The starting design is an 89-residue minibinder set against a Bet v I/Major latex protein domain-containing protein from pineapple, Ananas comosus. All structures and binding effects described here come from computation, and none has been measured.

Target sequence, possibly one domain of the protein: MVSGSITKEQTFSVGVKSLWKVSAAEDHVYLPKIAPTHIASIDVEGSGGAGTIKKMNFTSAVPGVTFFKSRVLVLDEANYVFKFEAIEGGKIGERFKSQVFAYKFEAAGENSCIVKLKVEYDTIGDKPLDAEEQKLLLERSFKIFKKAEEHLLANPGVVA

Starting binder sequence: QKVEVLTEEEVFEKLEKLEDDEDEKDKFIVKQVKKLEKKLKQISSKEKTPETKKLKKLLIKLLKILMKNGFFFPFDDSYLEKLLKKYSQ

The binder presents a loop, Phe71 to Asp76, to a largely nonpolar site formed by the target's strands, helices and loops. On one side, the binder's second helix meets target Thr37, His38, Pro63 and Lys147. On the other, its fourth helix meets target Pro63, Gly64, Lys91, Glu94 and Arg140. Each trial alters the parent, the best design so far, and is compared with it.

## Trial 1: Y79W

With Y79W in the fourth helix, the binder is predicted to bind more weakly. Tryptophan lies against target Pro63 and Gly64 just as tyrosine does, so the larger ring finds no new partner. Elsewhere, binder Phe75 loses target Leu136 and Leu137, which suggests that the extra bulk disturbs the neighboring loop. The parent stays.

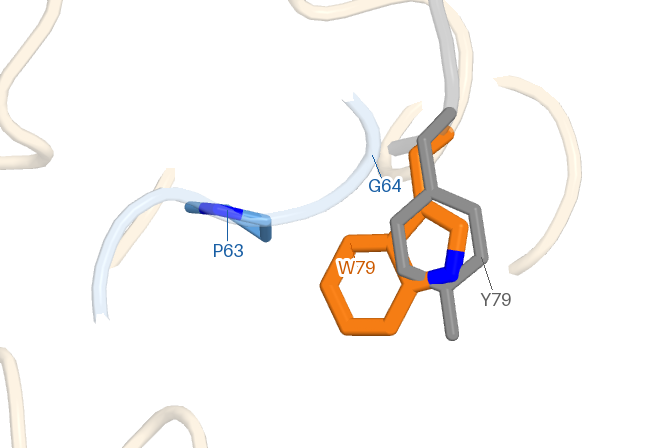
Y79W beside target Pro63 and Gly64, with the old side chain gray, the new one orange and target residues blue. Dashes in these pictures mark polar contacts in a single prediction; a bond that most other predictions lack is treated as absent in the text.

## Trial 2: D77E and L80W

D77E and L80W, both in the fourth helix, make predicted binding much weaker. Glu77 keeps the aspartate's salt bridges to target Lys91 and Arg140, and Trp80 still rests on target Pro63. However, binder Phe72 loses Pro63 and binder Asp26 loses its hydrogen bond to target His38. The larger side chains may unsettle the fit, but neither can be singled out, and both are dropped.

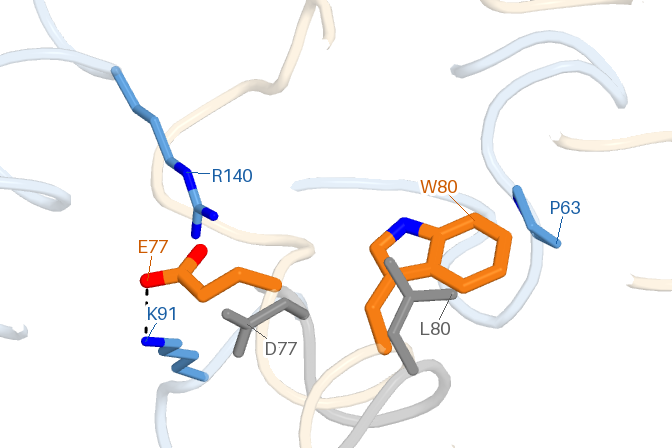
D77E and L80W with target Pro63, Lys91 and Arg140.

## Trial 3: V33I

V33I leaves predicted binding about the same. Neither valine nor isoleucine at this second-helix position makes steady contact with the target, so the added carbon has little to contribute to the interface. Val33 is retained.

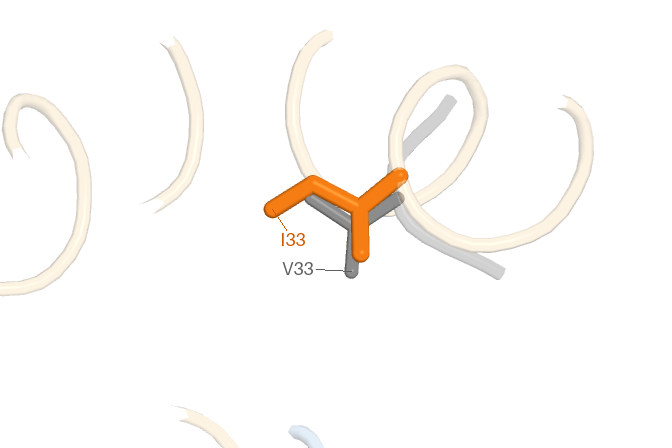
V33I, with no target residue close enough to be drawn.

## Trial 4: V30T and N69L

The binder carrying V30T and N69L is predicted to bind more weakly. Thr30, in the second helix, still touches target Pro63. Leu69, in the third, keeps the hydrogen bond to target Lys143, which uses the binder's backbone. Binder Phe75 loses target Leu136, Leu137 and Arg140, but the local contacts do not reveal why or which substitution is responsible. Neither is kept.

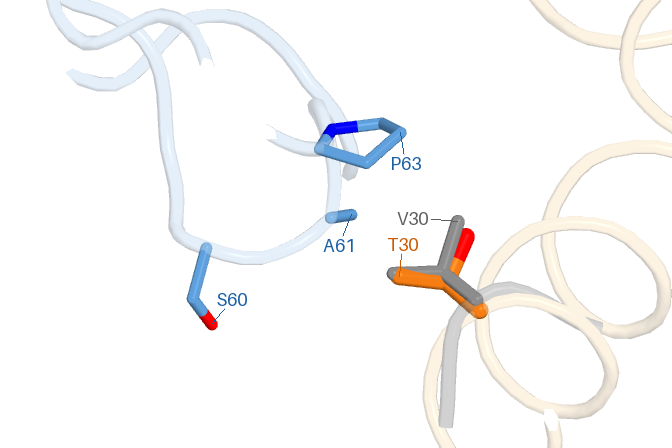
V30T with target Ser60, Ala61 and Pro63.

## Trial 5: F71Y and S78D

Predicted binding is weaker with F71Y and S78D. In the parent's loop, Phe71 nestles among target His38, Ile39, Phe58, Val62, Ile144 and Lys147, whereas Tyr71 only grazes target Arg140 and Lys143. A hydroxyl is costly to bury without a partner, which could explain the displacement. In the fourth helix, Asp78 replaces a hydrogen bond to target Glu94 with a close approach of like charges. Either change could hurt, and the parent stands.

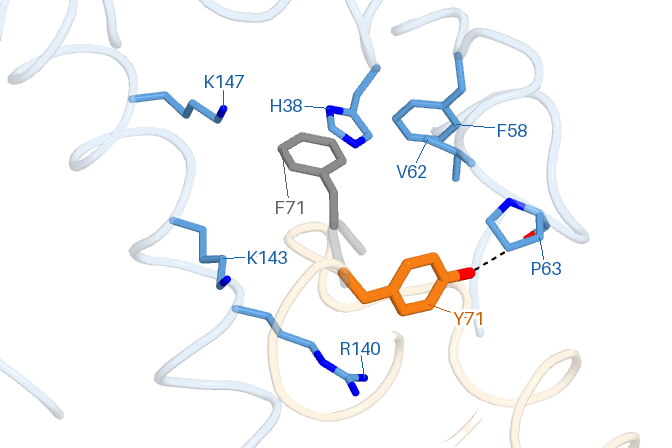
F71Y with target His38, Phe58, Val62, Pro63, Arg140, Lys143 and Lys147.

## Trial 6: F75R

F75R weakens predicted binding. The loop's phenylalanine lies against target Lys91, Leu136, Leu137 and Arg140, while arginine keeps only Leu137. A positive charge is probably a poor match for a patch of leucines flanked by basic residues. Binder Asp76 gains a hydrogen bond to the backbone of target Gly90, but Phe75 remains the better option.

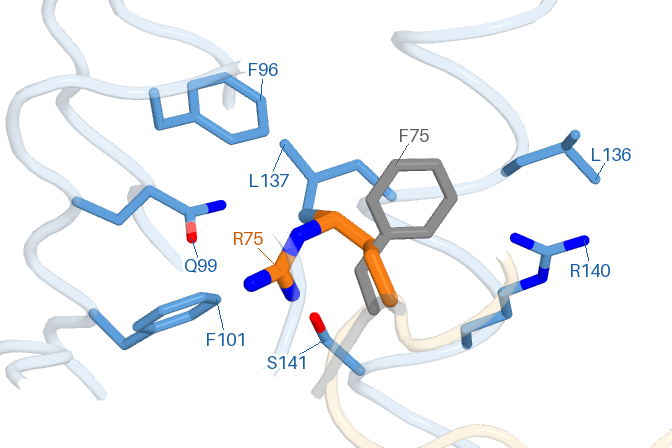
F75R with target Phe96, Gln99, Phe101, Leu136, Leu137, Arg140 and Ser141.

## Trial 7: D23R and F72N

Together, D23R and F72N give far weaker predicted binding. In the parent's second helix, Asp23 hydrogen-bonds to target Thr37 and forms a salt bridge with target Lys147, while loop residue Phe72 touches target Pro63 and Arg140. The variant has no reliable modelled placement, so its contacts cannot be read. Charge reversal near the lysine and loss of nonpolar surface are both plausible causes. The pair is discarded.

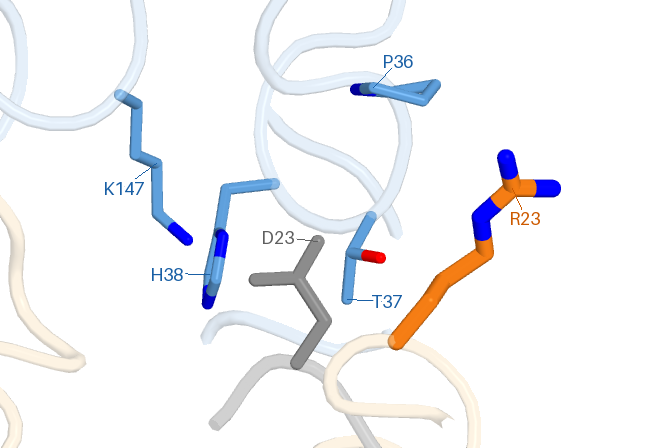
D23R with target Pro36, Thr37, His38 and Lys147.

## Trial 8: S78G

On its own, S78G is predicted to make the binder bind more weakly. Glycine lacks the hydroxyl that lets serine hydrogen-bond to target Glu94, and it merely brushes target Lys91. Binder Pro74 and Phe75 also change partners. Both Asp78 and Gly78 give up the hydrogen bond, suggesting that it helps seat the fourth helix, although glycine's flexibility may contribute here. Ser78 stays.

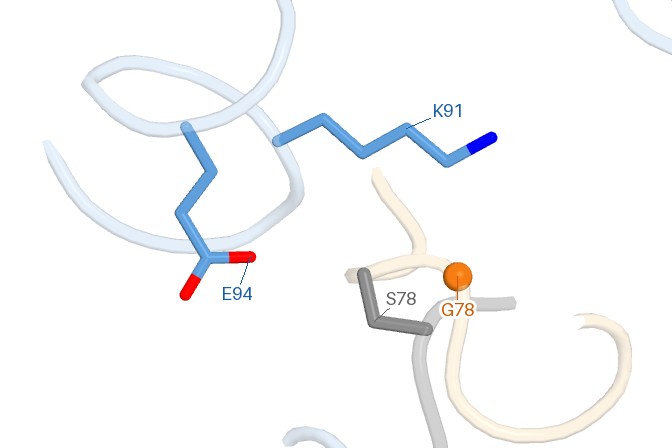
S78G with target Lys91 and Glu94.

## Trial 9: D77G and Y79Q

Predicted binding becomes much weaker with D77G and Y79Q. Gly77 cannot form the salt bridges to target Lys91 and Arg140, and Gln79 keeps target Gly64 but loses Pro63. The fourth helix thus gives up both a charged attachment and a ring lying against proline. Their separate costs are unknown, and neither substitution goes forward.

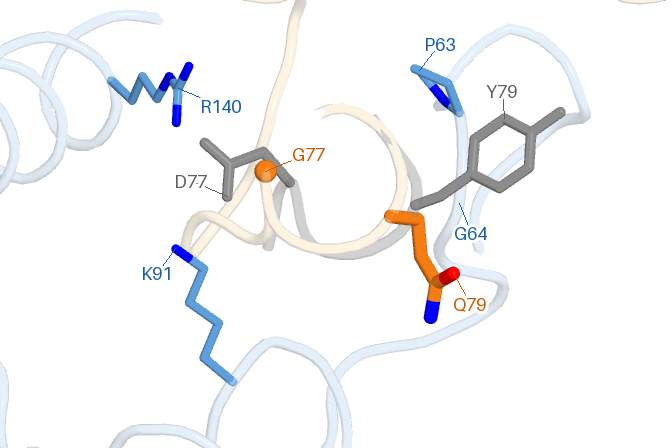
Y79Q and D77G with target Pro63, Gly64, Lys91 and Arg140.

## Trial 10: D77W

The D77W variant is predicted to bind more weakly. Tryptophan touches target Glu133 in place of the salt bridges to target Lys91 and Arg140, and binder Glu81 ends up near the like charge of Glu133. This single substitution supports a role for aspartate between the basic residues, though the Glu77 variant shows that keeping the charge is no guarantee. The parent is unchanged.

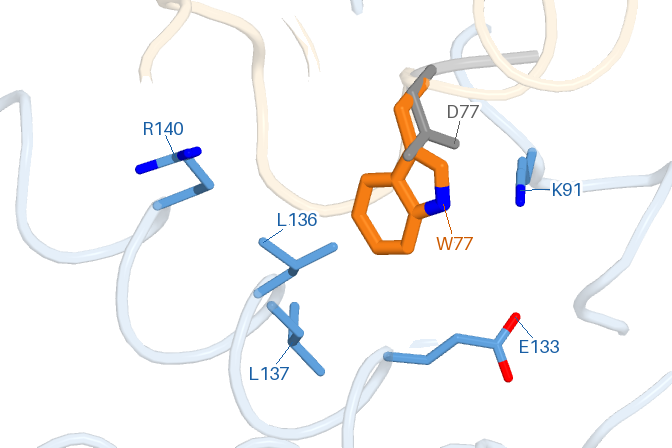
D77W with target Lys91, Glu133, Leu136, Leu137 and Arg140.

## Trial 11: F75W

With F75W, predicted binding is essentially unchanged. Of the phenylalanine's partners, tryptophan keeps only target Arg140, and binder Pro74 loses target Phe101. The contacts do not explain why these losses cost so little, but the position evidently accepts a large neutral ring better than arginine. Phe75 is retained.

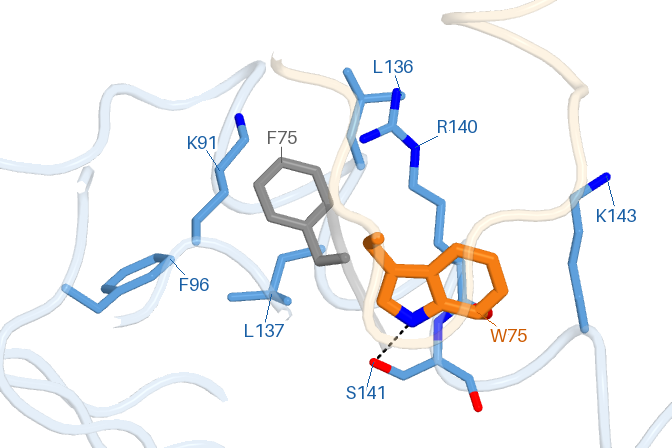
F75W with target Lys91, Phe96, Leu136, Leu137, Arg140, Ser141 and Lys143.

## Trial 12: D23N and V30L

D23N and V30L yield a binder predicted to bind far more weakly. No trustworthy arrangement of the complex emerges, so any explanation rests on the parent. Asparagine lacks the charge that pairs Asp23 with target Lys147, and leucine may crowd target Pro63 where valine fits. Both substitutions are set aside without the effect being traced to either.

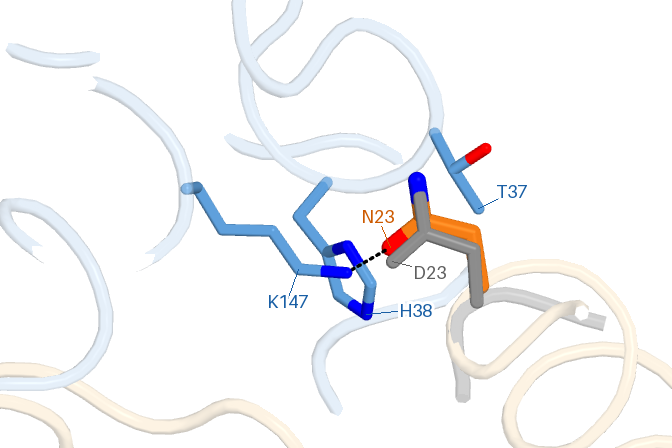
D23N with target Thr37, His38 and Lys147.

## Trial 13: V30N and L80W

For V30N with L80W, predicted binding is much weaker. Both new side chains still touch target Pro63, but binder Phe72 loses it, and a new salt bridge from binder Lys82 to target Glu94 does not compensate. Phe72 also loses Pro63 in trial 2, hinting that Trp80 crowds this spot. The polar Asn30 could contribute too, and the parent stays.

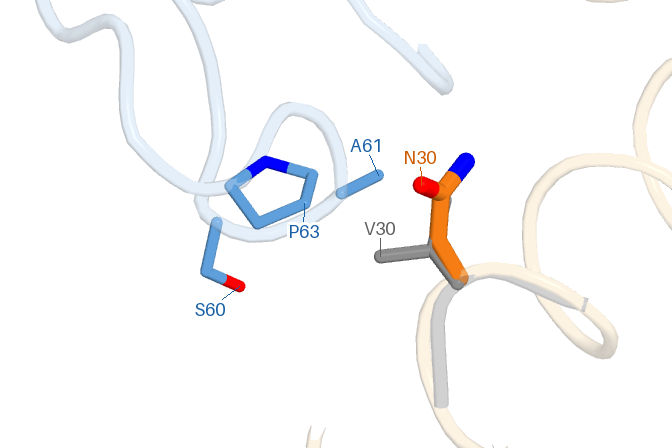
V30N with target Ser60, Ala61 and Pro63.

## Trial 14: F72L

With F72L, the binder is predicted to bind more tightly. Leucine keeps the contacts with target Pro63 and Arg140. Around it, binder Phe71 gains target Lys143, binder Phe73 gains target Ser141, and binder Asp76 hydrogen-bonds to the backbone of target Gly90, although binder Phe75 loses Arg140. A smaller, still nonpolar side chain may let the loop settle more comfortably. This variant becomes the parent.

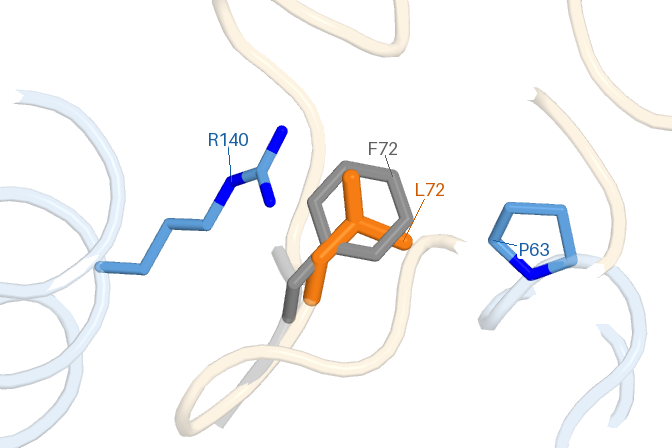
F72L with target Pro63 and Arg140.

## Trial 15: D26L and L72Y

D26L and L72Y leave predicted binding far weaker than in the new parent. Leu26, in the second helix, touches target His38 but cannot keep the aspartate's hydrogen bond. The binder shifts: Tyr72 moves to target Ala35, His38 and Lys147, and binder Phe73 takes over target Ile39 and Phe58 from binder Phe71. The lost bond or the larger polar ring could drive this rearrangement. Asp26 and Leu72 remain.

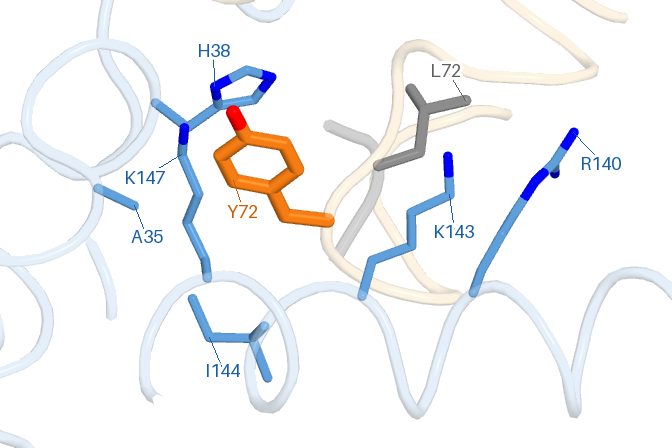
L72Y with target Ala35, His38, Arg140, Lys143, Ile144 and Lys147, with the old binder laid onto the new pose.

## Trial 16: E47A and F75I

The combination of E47A and F75I is predicted to bind more weakly. Binder position 47, in another loop, has no steady target contact before or after. The parent's Phe75 touches target Lys91, Phe96, Glu133, Leu136 and Leu137, but Ile75 lies instead against target His38, Phe58 and Val62, and binder Phe71 loses target Ile39 and Phe58. Isoleucine's branching next to the backbone may reshape the loop, though an indirect effect of E47A is possible. Neither is adopted.

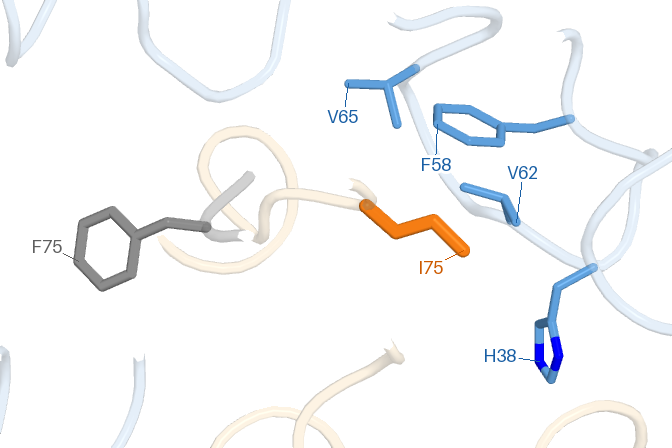
F75I with target His38, Phe58, Val62 and Val65, with the old binder laid onto the new pose.

## Trial 17: V30A and L66Y

Predicted binding is stronger with V30A and L66Y. Ala30 keeps target Pro63 and adds target Ala61. In the third helix, Leu66 hardly reaches Pro63, whereas Tyr66 lies against it and hydrogen-bonds to the backbone of Ala61. Alanine may make room for the ring, but the credit belongs to the pair. Although binder Asp23 loses its hydrogen bond to target Thr37, both substitutions enter the parent.

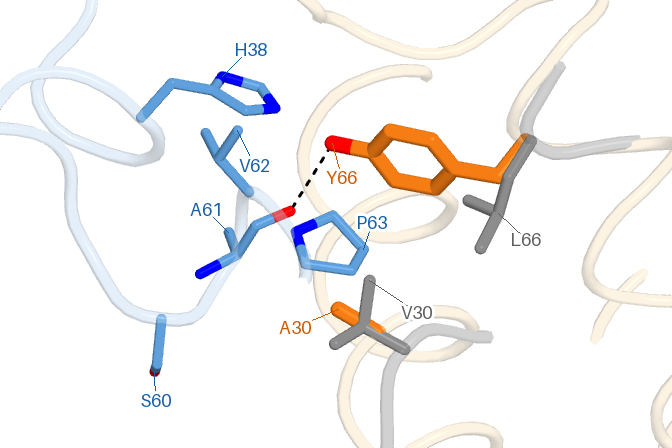
V30A and L66Y with target His38, Ser60, Ala61, Val62 and Pro63.

## Trial 18: F75M

F75M makes no clear difference to predicted binding. Methionine keeps target Glu133, Leu136 and Leu137 while giving up target Lys91 and Phe96. Its long, flexible, nonpolar side chain appears to be an adequate stand-in for the ring. The parent keeps Phe75.

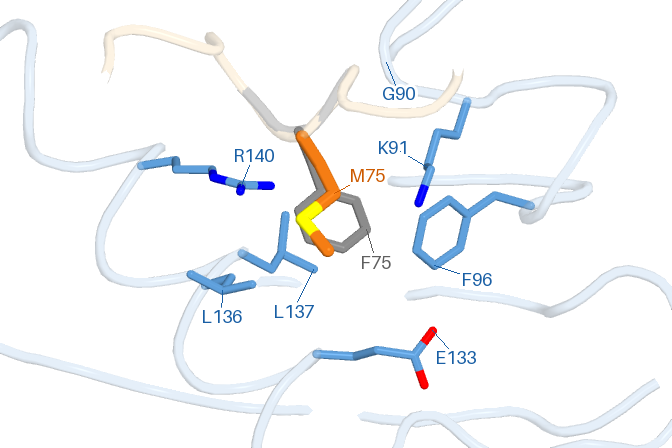
F75M with target Gly90, Lys91, Phe96, Glu133, Leu136, Leu137 and Arg140.

## What the target asks of a binder

The best design carries V30A, L66Y and F72L. It is predicted to bind more tightly than the starting design, with a confidently modelled interface.

Final binder sequence: QKVEVLTEEEVFEKLEKLEDDEDEKDKFIAKQVKKLEKKLKQISSKEKTPETKKLKKLLIKLLKIYMKNGFLFPFDDSYLEKLLKKYSQ

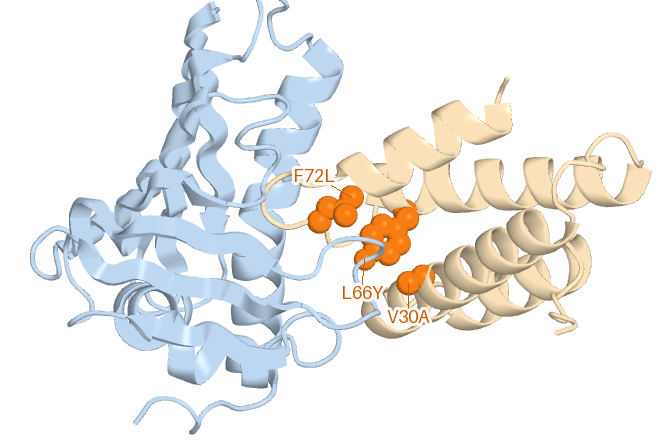
The whole final complex, with the target pale blue, the binder pale orange and the side chains that differ from the start as orange spheres.

The predictions favor a nonpolar binder loop at the center. Phe71 sits among target Ile39, Phe58, Val62 and Ile144, supported by binder Phe73 and Pro74, neither of which is varied here. Binder position 72 does better with leucine than phenylalanine. Position 75 accepts phenylalanine, tryptophan or methionine, but arginine is disfavored and isoleucine is suspect.

Around the loop, the predictions favor keeping specific polar pairings: binder Asp77 with target Lys91 and Arg140, and binder Ser78 with target Glu94. Binder Asp23 and Asp26, facing target Lys147 and His38, also look worth keeping, though that evidence comes only from paired substitutions.

Near target Ala61 and Pro63, the favored arrangement is a small binder Ala30 together with a hydrogen-bonding Tyr66, alongside Tyr79 and Leu80. The predictions argue against tryptophan at binder position 79 and, less directly, against extra bulk at 80, a hydroxyl at 71 and like charges facing each other across the interface.